Q: The target is a nucleotidyltransferase domain protein from an unclassified Veillonella: MKTLDEIRNLIAPVLELYHVKSAYLFGSYARGEATETSDVDLFVVFDNDSISLFEVGGLLETLKEVLQMDVDLLTDGNKLTKRFQENLYRDMIHIYGDIYGEQRYIS

The starting binder is a nanobody, numbered sequentially along its chain: QVQLQESGGGLVQSGGSLRLSCAASRNILSFGYLGWYRQAPGNQRELVASIFSGDTIIYVDSVKGRFTISRDIAENTVYLQMNSLNPEDTAVYYCKGIIRGSSGPTHYWGKGTQVTVSS

In silico complex, binder last:
Amino acid sequence: MKTLDEIRNLIAPVLELYHVKSAYLFGSYARGEATETSDVDLFVVFDNDSISLFEVGGLLETLKEVLQMDVDLLTDGNKLTKRFQENLYRDMIHIYGDIYGEQRYIS
Amino acid sequence: QVQLQESGGGLVQSGGSLRLSCAASRNILSFGYLGWYRQAPGNQRELVASIFSGDTIIYVDSVKGRFTISRDIAENTVYLQMNSLNPEDTAVYYCKGIIRGSSGPTHYWGKGTQVTVSS
Repeated sequence: MKTLDEIRNLIAPVLELYHVKSAYLFGSYARGEATETSDVDLFVVFDNDSISLFEVGGLLETLKEVLQMDVDLLTDGNKLTKRFQENLYRDMIHIYGDIYGEQRYIS
Repeated sequence: QVQLQESGGGLVQSGGSLRLSCAASRNILSFGYLGWYRQAPGNQRELVASIFSGDTIIYVDSVKGRFTISRDIAENTVYLQMNSLNPEDTAVYYCKGIIRGSSGPTHYWGKGTQVTVSS
């Protein structure tokens, strides 16, 4: 099990490589409920809408390799139920990138 | 067209050292990521060490303090210095590179070099 700071430090160069605009933890790590078997749940926002599934797959694989943990990766292109979106925005913790514009939408 | 070529593997006694080289067919600075991976028989390929274009270096815990990743821009090569080797380090070692082009990141793998550490 890793601390939030350890996760931030390990993923930051990967997120930069893939031009991720911003990223958030959600799930058990965001709620302070993580165990040694918990996945790292990440919500990422890209700079553009044209990112391919191969690029998302490459990002996911590199994150798993660097963290040596399972990762659930959610992007701003995923279709989510309204209830899931509400829970996500309530619980998520900012961990990477530009939060200036996105704080307007969250608050 | 992008090629990565590993060399420097071989047989070494426990406690010994080896230096692996990965020569790139493109300017080493065009890689946003360069990494060494290894695969022992019956196991999945695993990260060993990596270096990002911003000079961030990541090592997995099992090699920290024993292995060092570096690069030589003039020789267009990334290195893995492996010290204090033990039989559990026996594997095929692969070089991986990621180049971010206009259509996104592309991943490249070398063909691997065998490292065998005898007791």

Where do they meet?

A: On a mostly helical patch of the target. Binder Tyr33, Phe52, Ile58 and Ile98 cover target Leu10, Pro13, Val14, Leu17 and Val66. Binder Tyr37 and Lys96 engage target Glu65, while CDR3 reaches target Tyr18, His19 and Glu55. All structures and binding effects here are computed, not measured. Each mutant is compared with the reference, the best design so far.

Q: Binder Ser103, in CDR3, grazes target Glu55. Is Ser103Arg worth pursuing?

A: Not for binding; the prediction is about the same. Arginine also just brushes Glu55 and forms no salt bridge, so the reference stays.

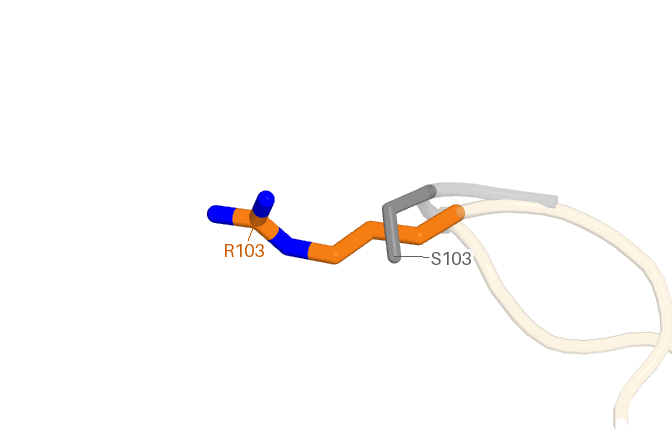
Ser103Arg, with the old side chain gray and the new one orange; target residues, blue in these close-ups, are too distant to appear here. Throughout, dashed lines are the polar contacts of just the one model drawn; a bond that most other predictions lack is treated as absent in the text.

Q: Binder Asp55, in CDR2, has no steady target contact, and Ile98, in CDR3, rests on target Leu17. Does Asp55Gly + Ile98Met make a better or a worse binder?

A: A better one, by prediction, and it becomes the reference. Gly55 makes no steady contact either, while Met98 lightly touches target Leu17, Tyr18 and Thr62. The pose shifts: binder Tyr33 gains a hydrogen bond to target Glu65, and binder Arg100 trades its bond to target His19 for one to the Leu17 backbone. Flexible methionine may permit this fit, but this mutant cannot separate the two swaps.

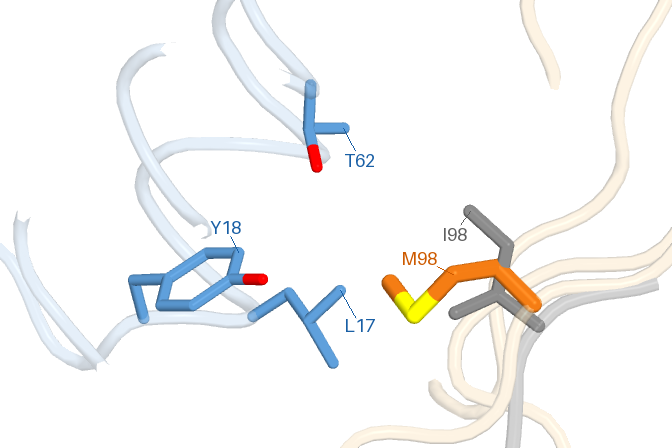
Ile98Met by target Leu17, Tyr18 and Thr62, with the old binder laid onto the new pose.

Q: Binder Phe52, in CDR2, lies against target Pro13, Val14 and Leu17. Does Phe52His lose affinity?

A: Yes, a large loss is predicted, and no reliable pose emerges. A smaller, more polar ring probably covers this hydrophobic patch poorly.

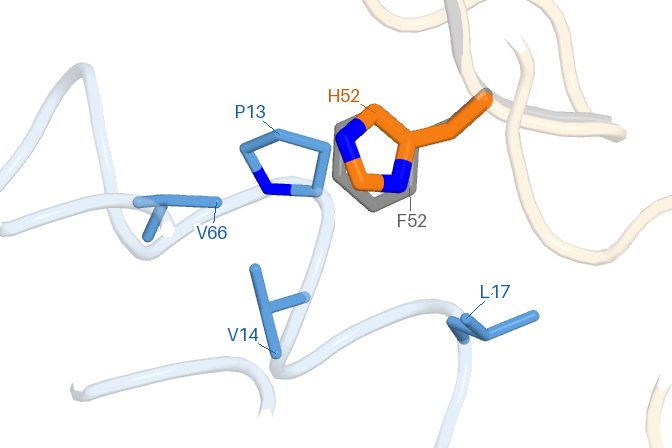
Phe52His laid onto the earlier pose, by target Pro13, Val14, Leu17 and Val66.

Q: Binder Tyr33, in CDR1, leans on target Thr62 and hydrogen-bonds to Glu65. Is Tyr33Leu worth pursuing?

A: No, it is predicted to bind worse. Leucine only skims Thr62 and cannot make the hydrogen bond. It likely lacks the ring's reach and broad face.

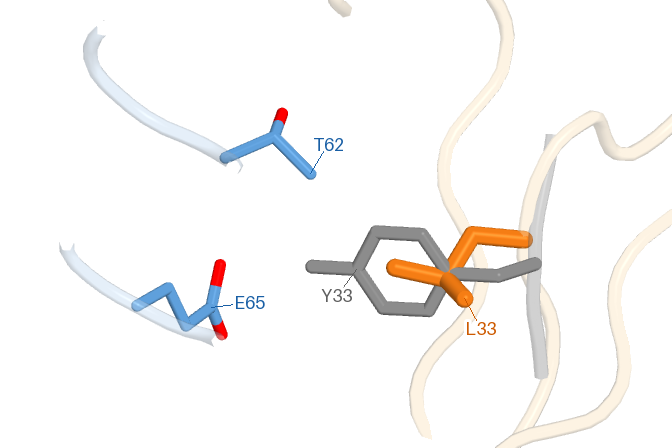
Tyr33Leu beside target Thr62 and Glu65.

Q: Next door, binder Gly32 just brushes target Leu17. Does Gly32Leu help or hurt?

A: It hurts badly in the prediction, leaving no dependable pose. There may be no room for leucine, or CDR1 may need glycine's backbone freedom.

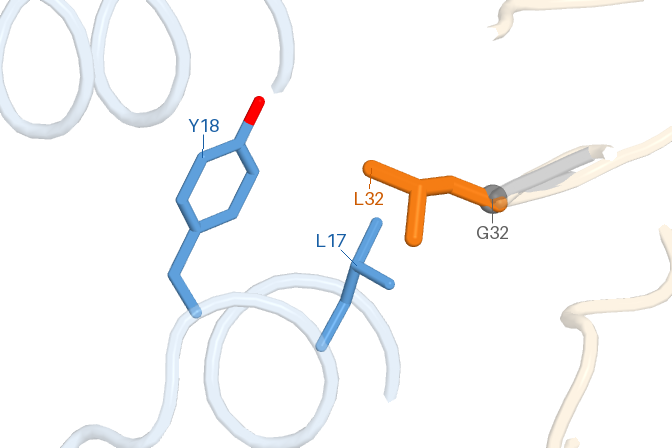
Gly32Leu laid onto the earlier pose, near target Leu17 and Tyr18.

Q: Binder Gly104, in CDR3, makes slight contact with target Phe54. Does Gly104Ser cost affinity?

A: Yes, predicted affinity falls. Serine touches Phe54 just as lightly, so the contacts don't explain it. The loop may prefer a glycine here.

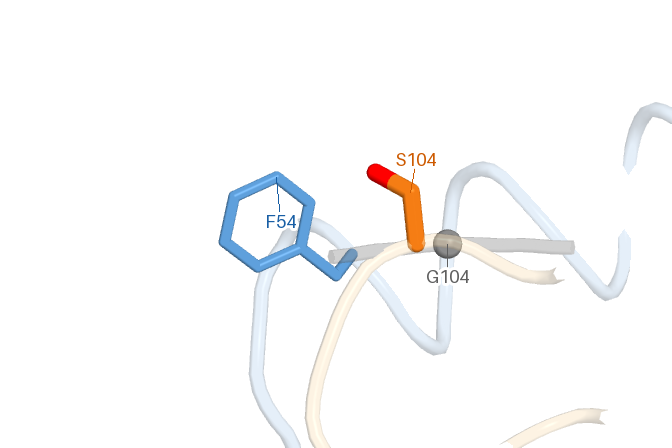
Gly104Ser near target Phe54.

Q: Binder Thr56, in CDR2, sits against target Pro13. Is Thr56Ser worth pursuing?

A: Yes, it is predicted to bind better and becomes the reference. Serine keeps the Pro13 contact and adds a hydrogen bond to target Glu16. Shedding the methyl group may let the hydroxyl turn toward the carboxylate.

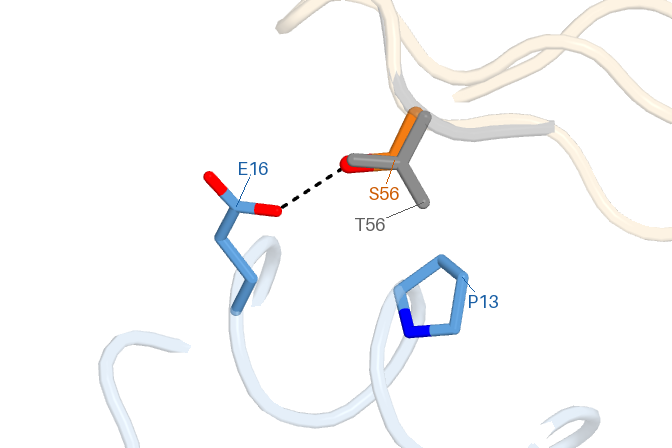
Thr56Ser with target Pro13 and Glu16.

Q: Binder Gly101, in CDR3, grazes target Glu55. Which way does Gly101Trp move binding?

A: Far downward, as modelled. Tryptophan finds no steady partner. Binder Pro105 moves from target Gly58 to Phe54, and binder Ser56 loses its bond to target Glu16. The bulk probably reshapes the loop while offering little in return.

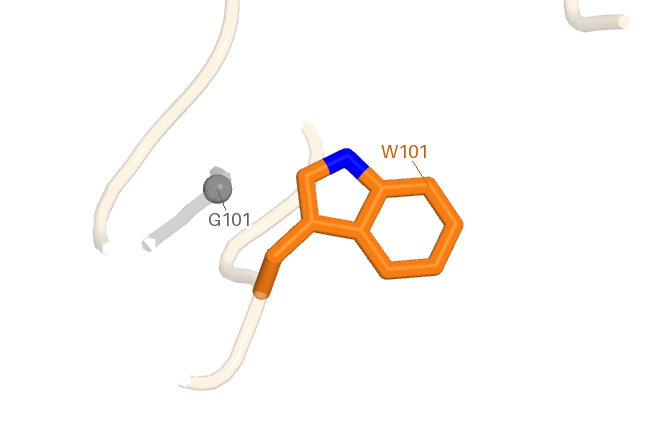
Gly101Trp, with no target residue close enough to draw.

Q: Back to binder Phe52, on target Pro13, Val14 and Leu17. Does Phe52Leu lose affinity?

A: Yes, the predicted loss is large. The pose shifts and leucine lands on target Thr62 and Val66 instead, while binder Ile58 leaves target Leu10. Hydrophobicity alone seems insufficient; the patch apparently needs phenylalanine's size and shape too.

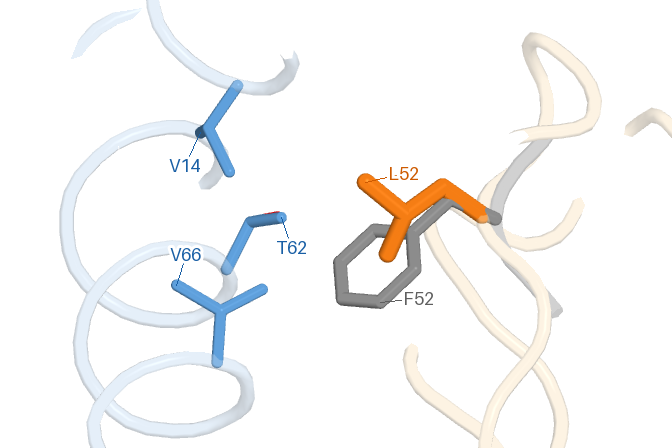
Phe52Leu among target Val14, Thr62 and Val66, with the old binder laid onto the new pose.

Q: Binder Ser102, in CDR3, skims target Phe54. Is Ser102Asp worth pursuing?

A: Not for binding, which is predicted to stay comparable. Aspartate makes the same faint contact, and its charge probably stays in solvent.

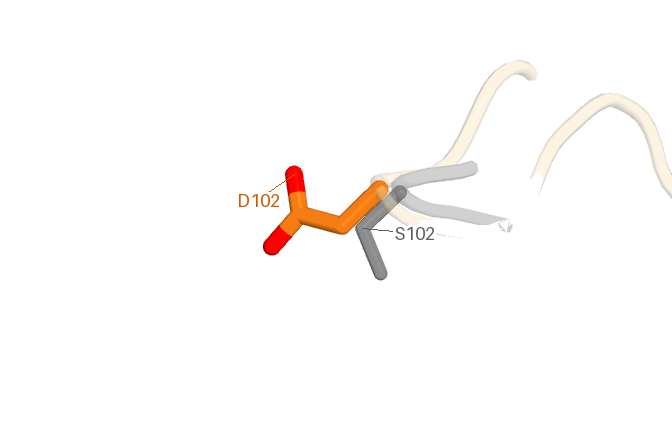
Ser102Asp, with no target residue near enough to show.

Q: Binder Tyr33 hydrogen-bonds to target Glu65. Does Tyr33Arg give a better or a worse binder?

A: A far worse one, by prediction. Arginine does form a salt bridge with Glu65, but the pose shifts, binder Lys96 loses its own bridge to that residue, and binder Ser56 lets go of target Glu16. The new charge seems to displace an existing pairing while giving up the ring.

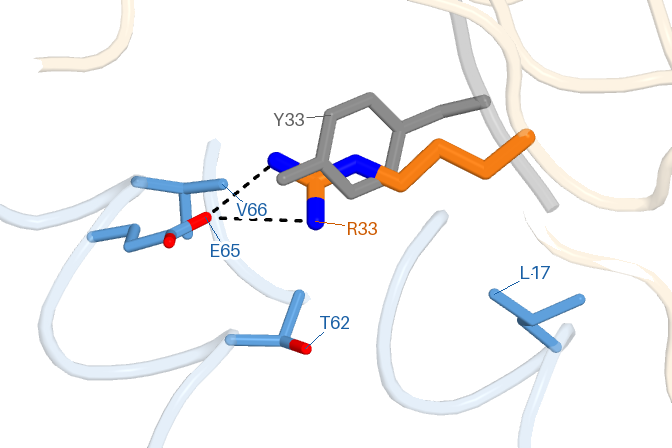
Tyr33Arg among target Leu17, Thr62, Glu65 and Val66.

Q: Binder Arg100, in CDR3, lies on target Leu17 and Tyr18, bonds to the Leu17 backbone and forms a salt bridge with Glu55. Does Arg100Met cost affinity?

A: Yes, a loss is predicted. Methionine rests on target Tyr18 and Glu55 but makes neither polar link, and the hydrogen bonds from binder Tyr33 and Ser56 also go. Arginine's charged tip likely helps anchor the loop.

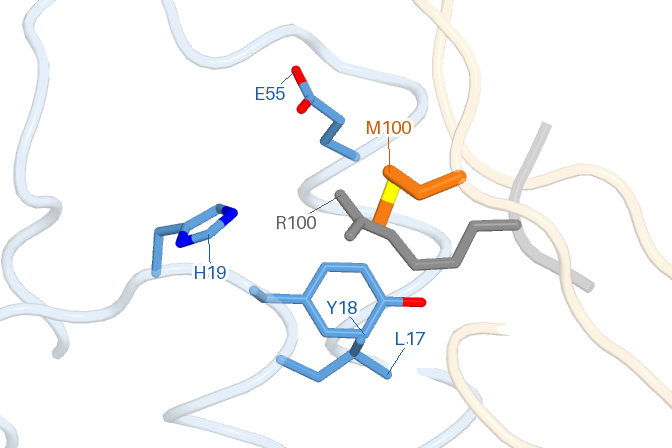
Arg100Met with target Leu17, Tyr18, His19 and Glu55.

Q: Binder Pro105, in CDR3, presses on target Gly58. Is Pro105Lys worth pursuing?

A: No, it is predicted to bind far worse. Lysine makes no steady contact, even with target Glu55 in the area. A charged chain may favor water over this surface, so proline's packing goes unreplaced.

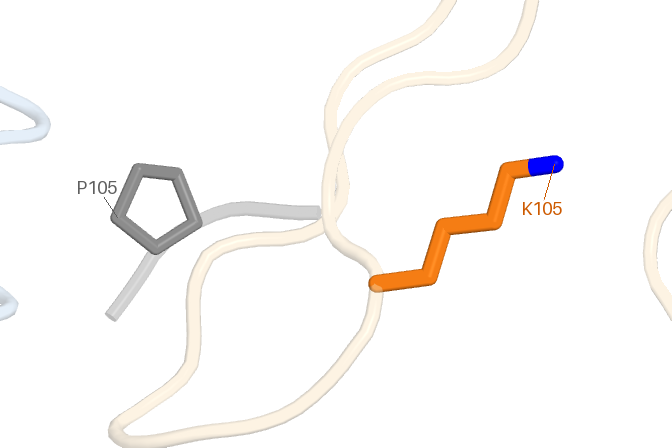
Pro105Lys, with the old binder laid onto the new pose and no target residue close enough to draw.

Q: Binder Phe52 covers target Pro13, Val14 and Leu17, and binder Gly101 brushes target Glu55. Does Phe52Asp + Gly101Ser help or hurt?

A: Predicted binding is far worse, with no trustworthy pose. A carboxylate on the hydrophobic patch is a plausible cause, given the other swaps at 52, but Gly101Ser could contribute.

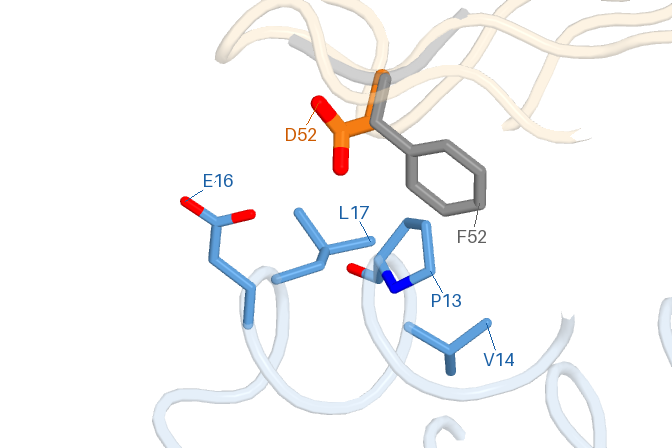
Phe52Asp laid onto the earlier pose, near target Pro13, Val14, Glu16 and Leu17.

Q: Binder Met98 lightly touches target Leu17, Tyr18 and Thr62. Does the reversion Met98Ile lose affinity?

A: Yes, heavily in the prediction. Isoleucine settles on Leu17 again and several starting contacts return, but binder Phe52 loses target Leu17, and binder Tyr33 and Ser56 lose their hydrogen bonds. Gly55 is still present, so methionine itself matters in this background, perhaps because an unbranched chain lets its neighbors seat better.

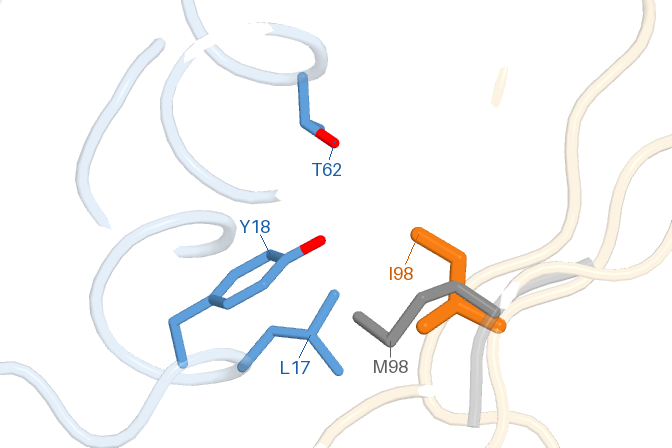
Met98Ile by target Leu17, Tyr18 and Thr62, with the old binder laid onto the new pose.

Q: Again binder Pro105, resting on target Gly58. Is Pro105Leu worth pursuing?

A: Yes, predicted binding improves, making this the reference. Leucine nestles against target Leu17 and Tyr18, and its backbone hydrogen-bonds to target Glu55. The pose shifts: binder Tyr33 moves onto target Leu17, and binder Val60 regains target Gln68. The bonds from binder Tyr33 to target Glu65 and from binder Ser56 to target Glu16 disappear. Leucine offers a backbone NH that proline lacks, but so does lysine, so the hydrophobic side chain is probably key.

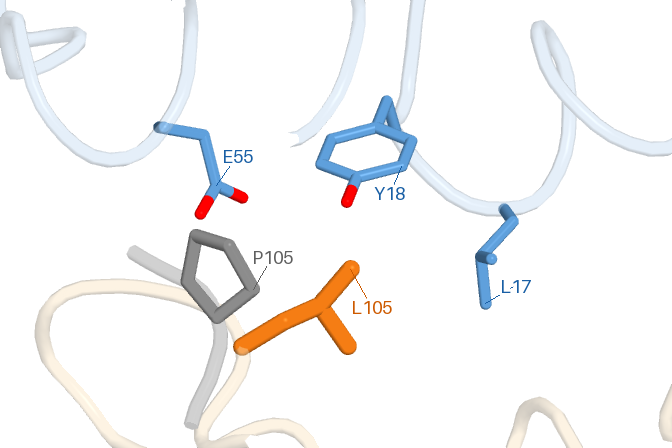
Pro105Leu with target Leu17, Tyr18 and Glu55, the old binder laid onto the new pose.

Q: Binder Tyr33 now lies on target Leu17. Is Tyr33Phe a better or a worse binder?

A: Neither; it is predicted to be comparable, and the reference stays. Phenylalanine keeps the Leu17 contact, suggesting that in this pose the ring matters and the hydroxyl is dispensable.

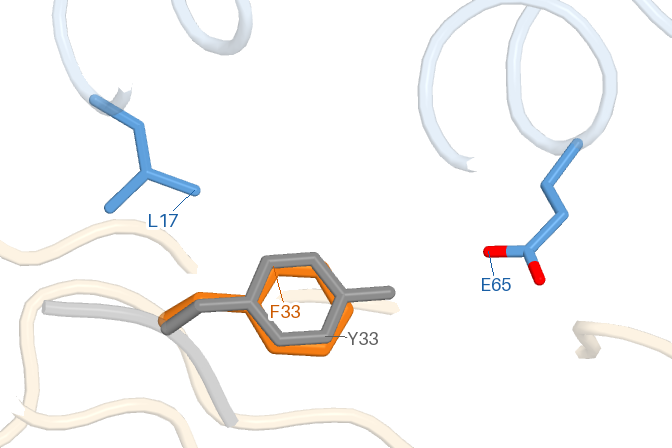
Tyr33Phe near target Leu17 and Glu65.

Q: Which design comes out best overall?

A: The one carrying Asp55Gly + Thr56Ser + Ile98Met + Pro105Leu. It is predicted to bind far better than the start, with a confidently modelled interface.

Its sequence is: QVQLQESGGGLVQSGGSLRLSCAASRNILSFGYLGWYRQAPGNQRELVASIFSGGSIIYVDSVKGRFTISRDIAENTVYLQMNSLNPEDTAVYYCKGMIRGSSGLTHYWGKGTQVTVSS

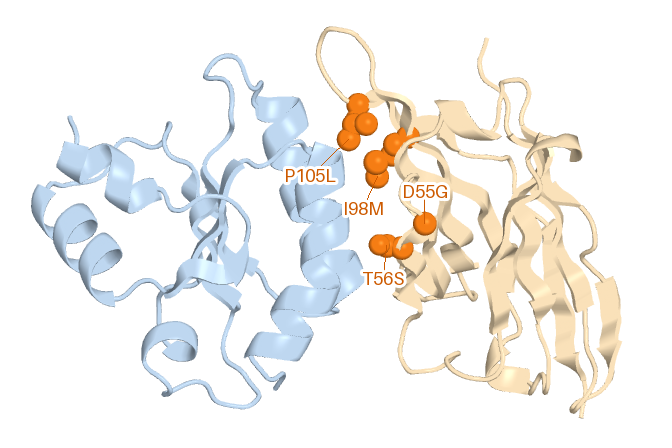
The final complex, with the target pale blue, the binder pale orange and side chains that differ from the start as orange spheres.

Q: What does this target want from a binder?

A: The predictions favor hydrophobic cover around target Pro13, Val14, Leu17 and Tyr18, supplied by phenylalanine at binder position 52, an aromatic ring at 33 and leucine at 105. They also favor methionine over isoleucine at 98, and serine over threonine at 56, although its hydrogen bond does not persist. Gly55 is carried along but never tested alone.

At the polar edge, they favor binder Arg100, which links the target's Leu17 backbone and Glu55. Binder Tyr37 bonds to target Glu65, and binder Leu47, Ile58 and Val60 cover target Val66, Leu10 and Gln68, though none of these binder positions is varied.

The predictions argue against replacing binder Phe52, enlarging the glycines at 32, 101 and 104, or putting a positive charge at 33 or 105. Positions 102 and 103 tolerate the charges tried but gain nothing from them.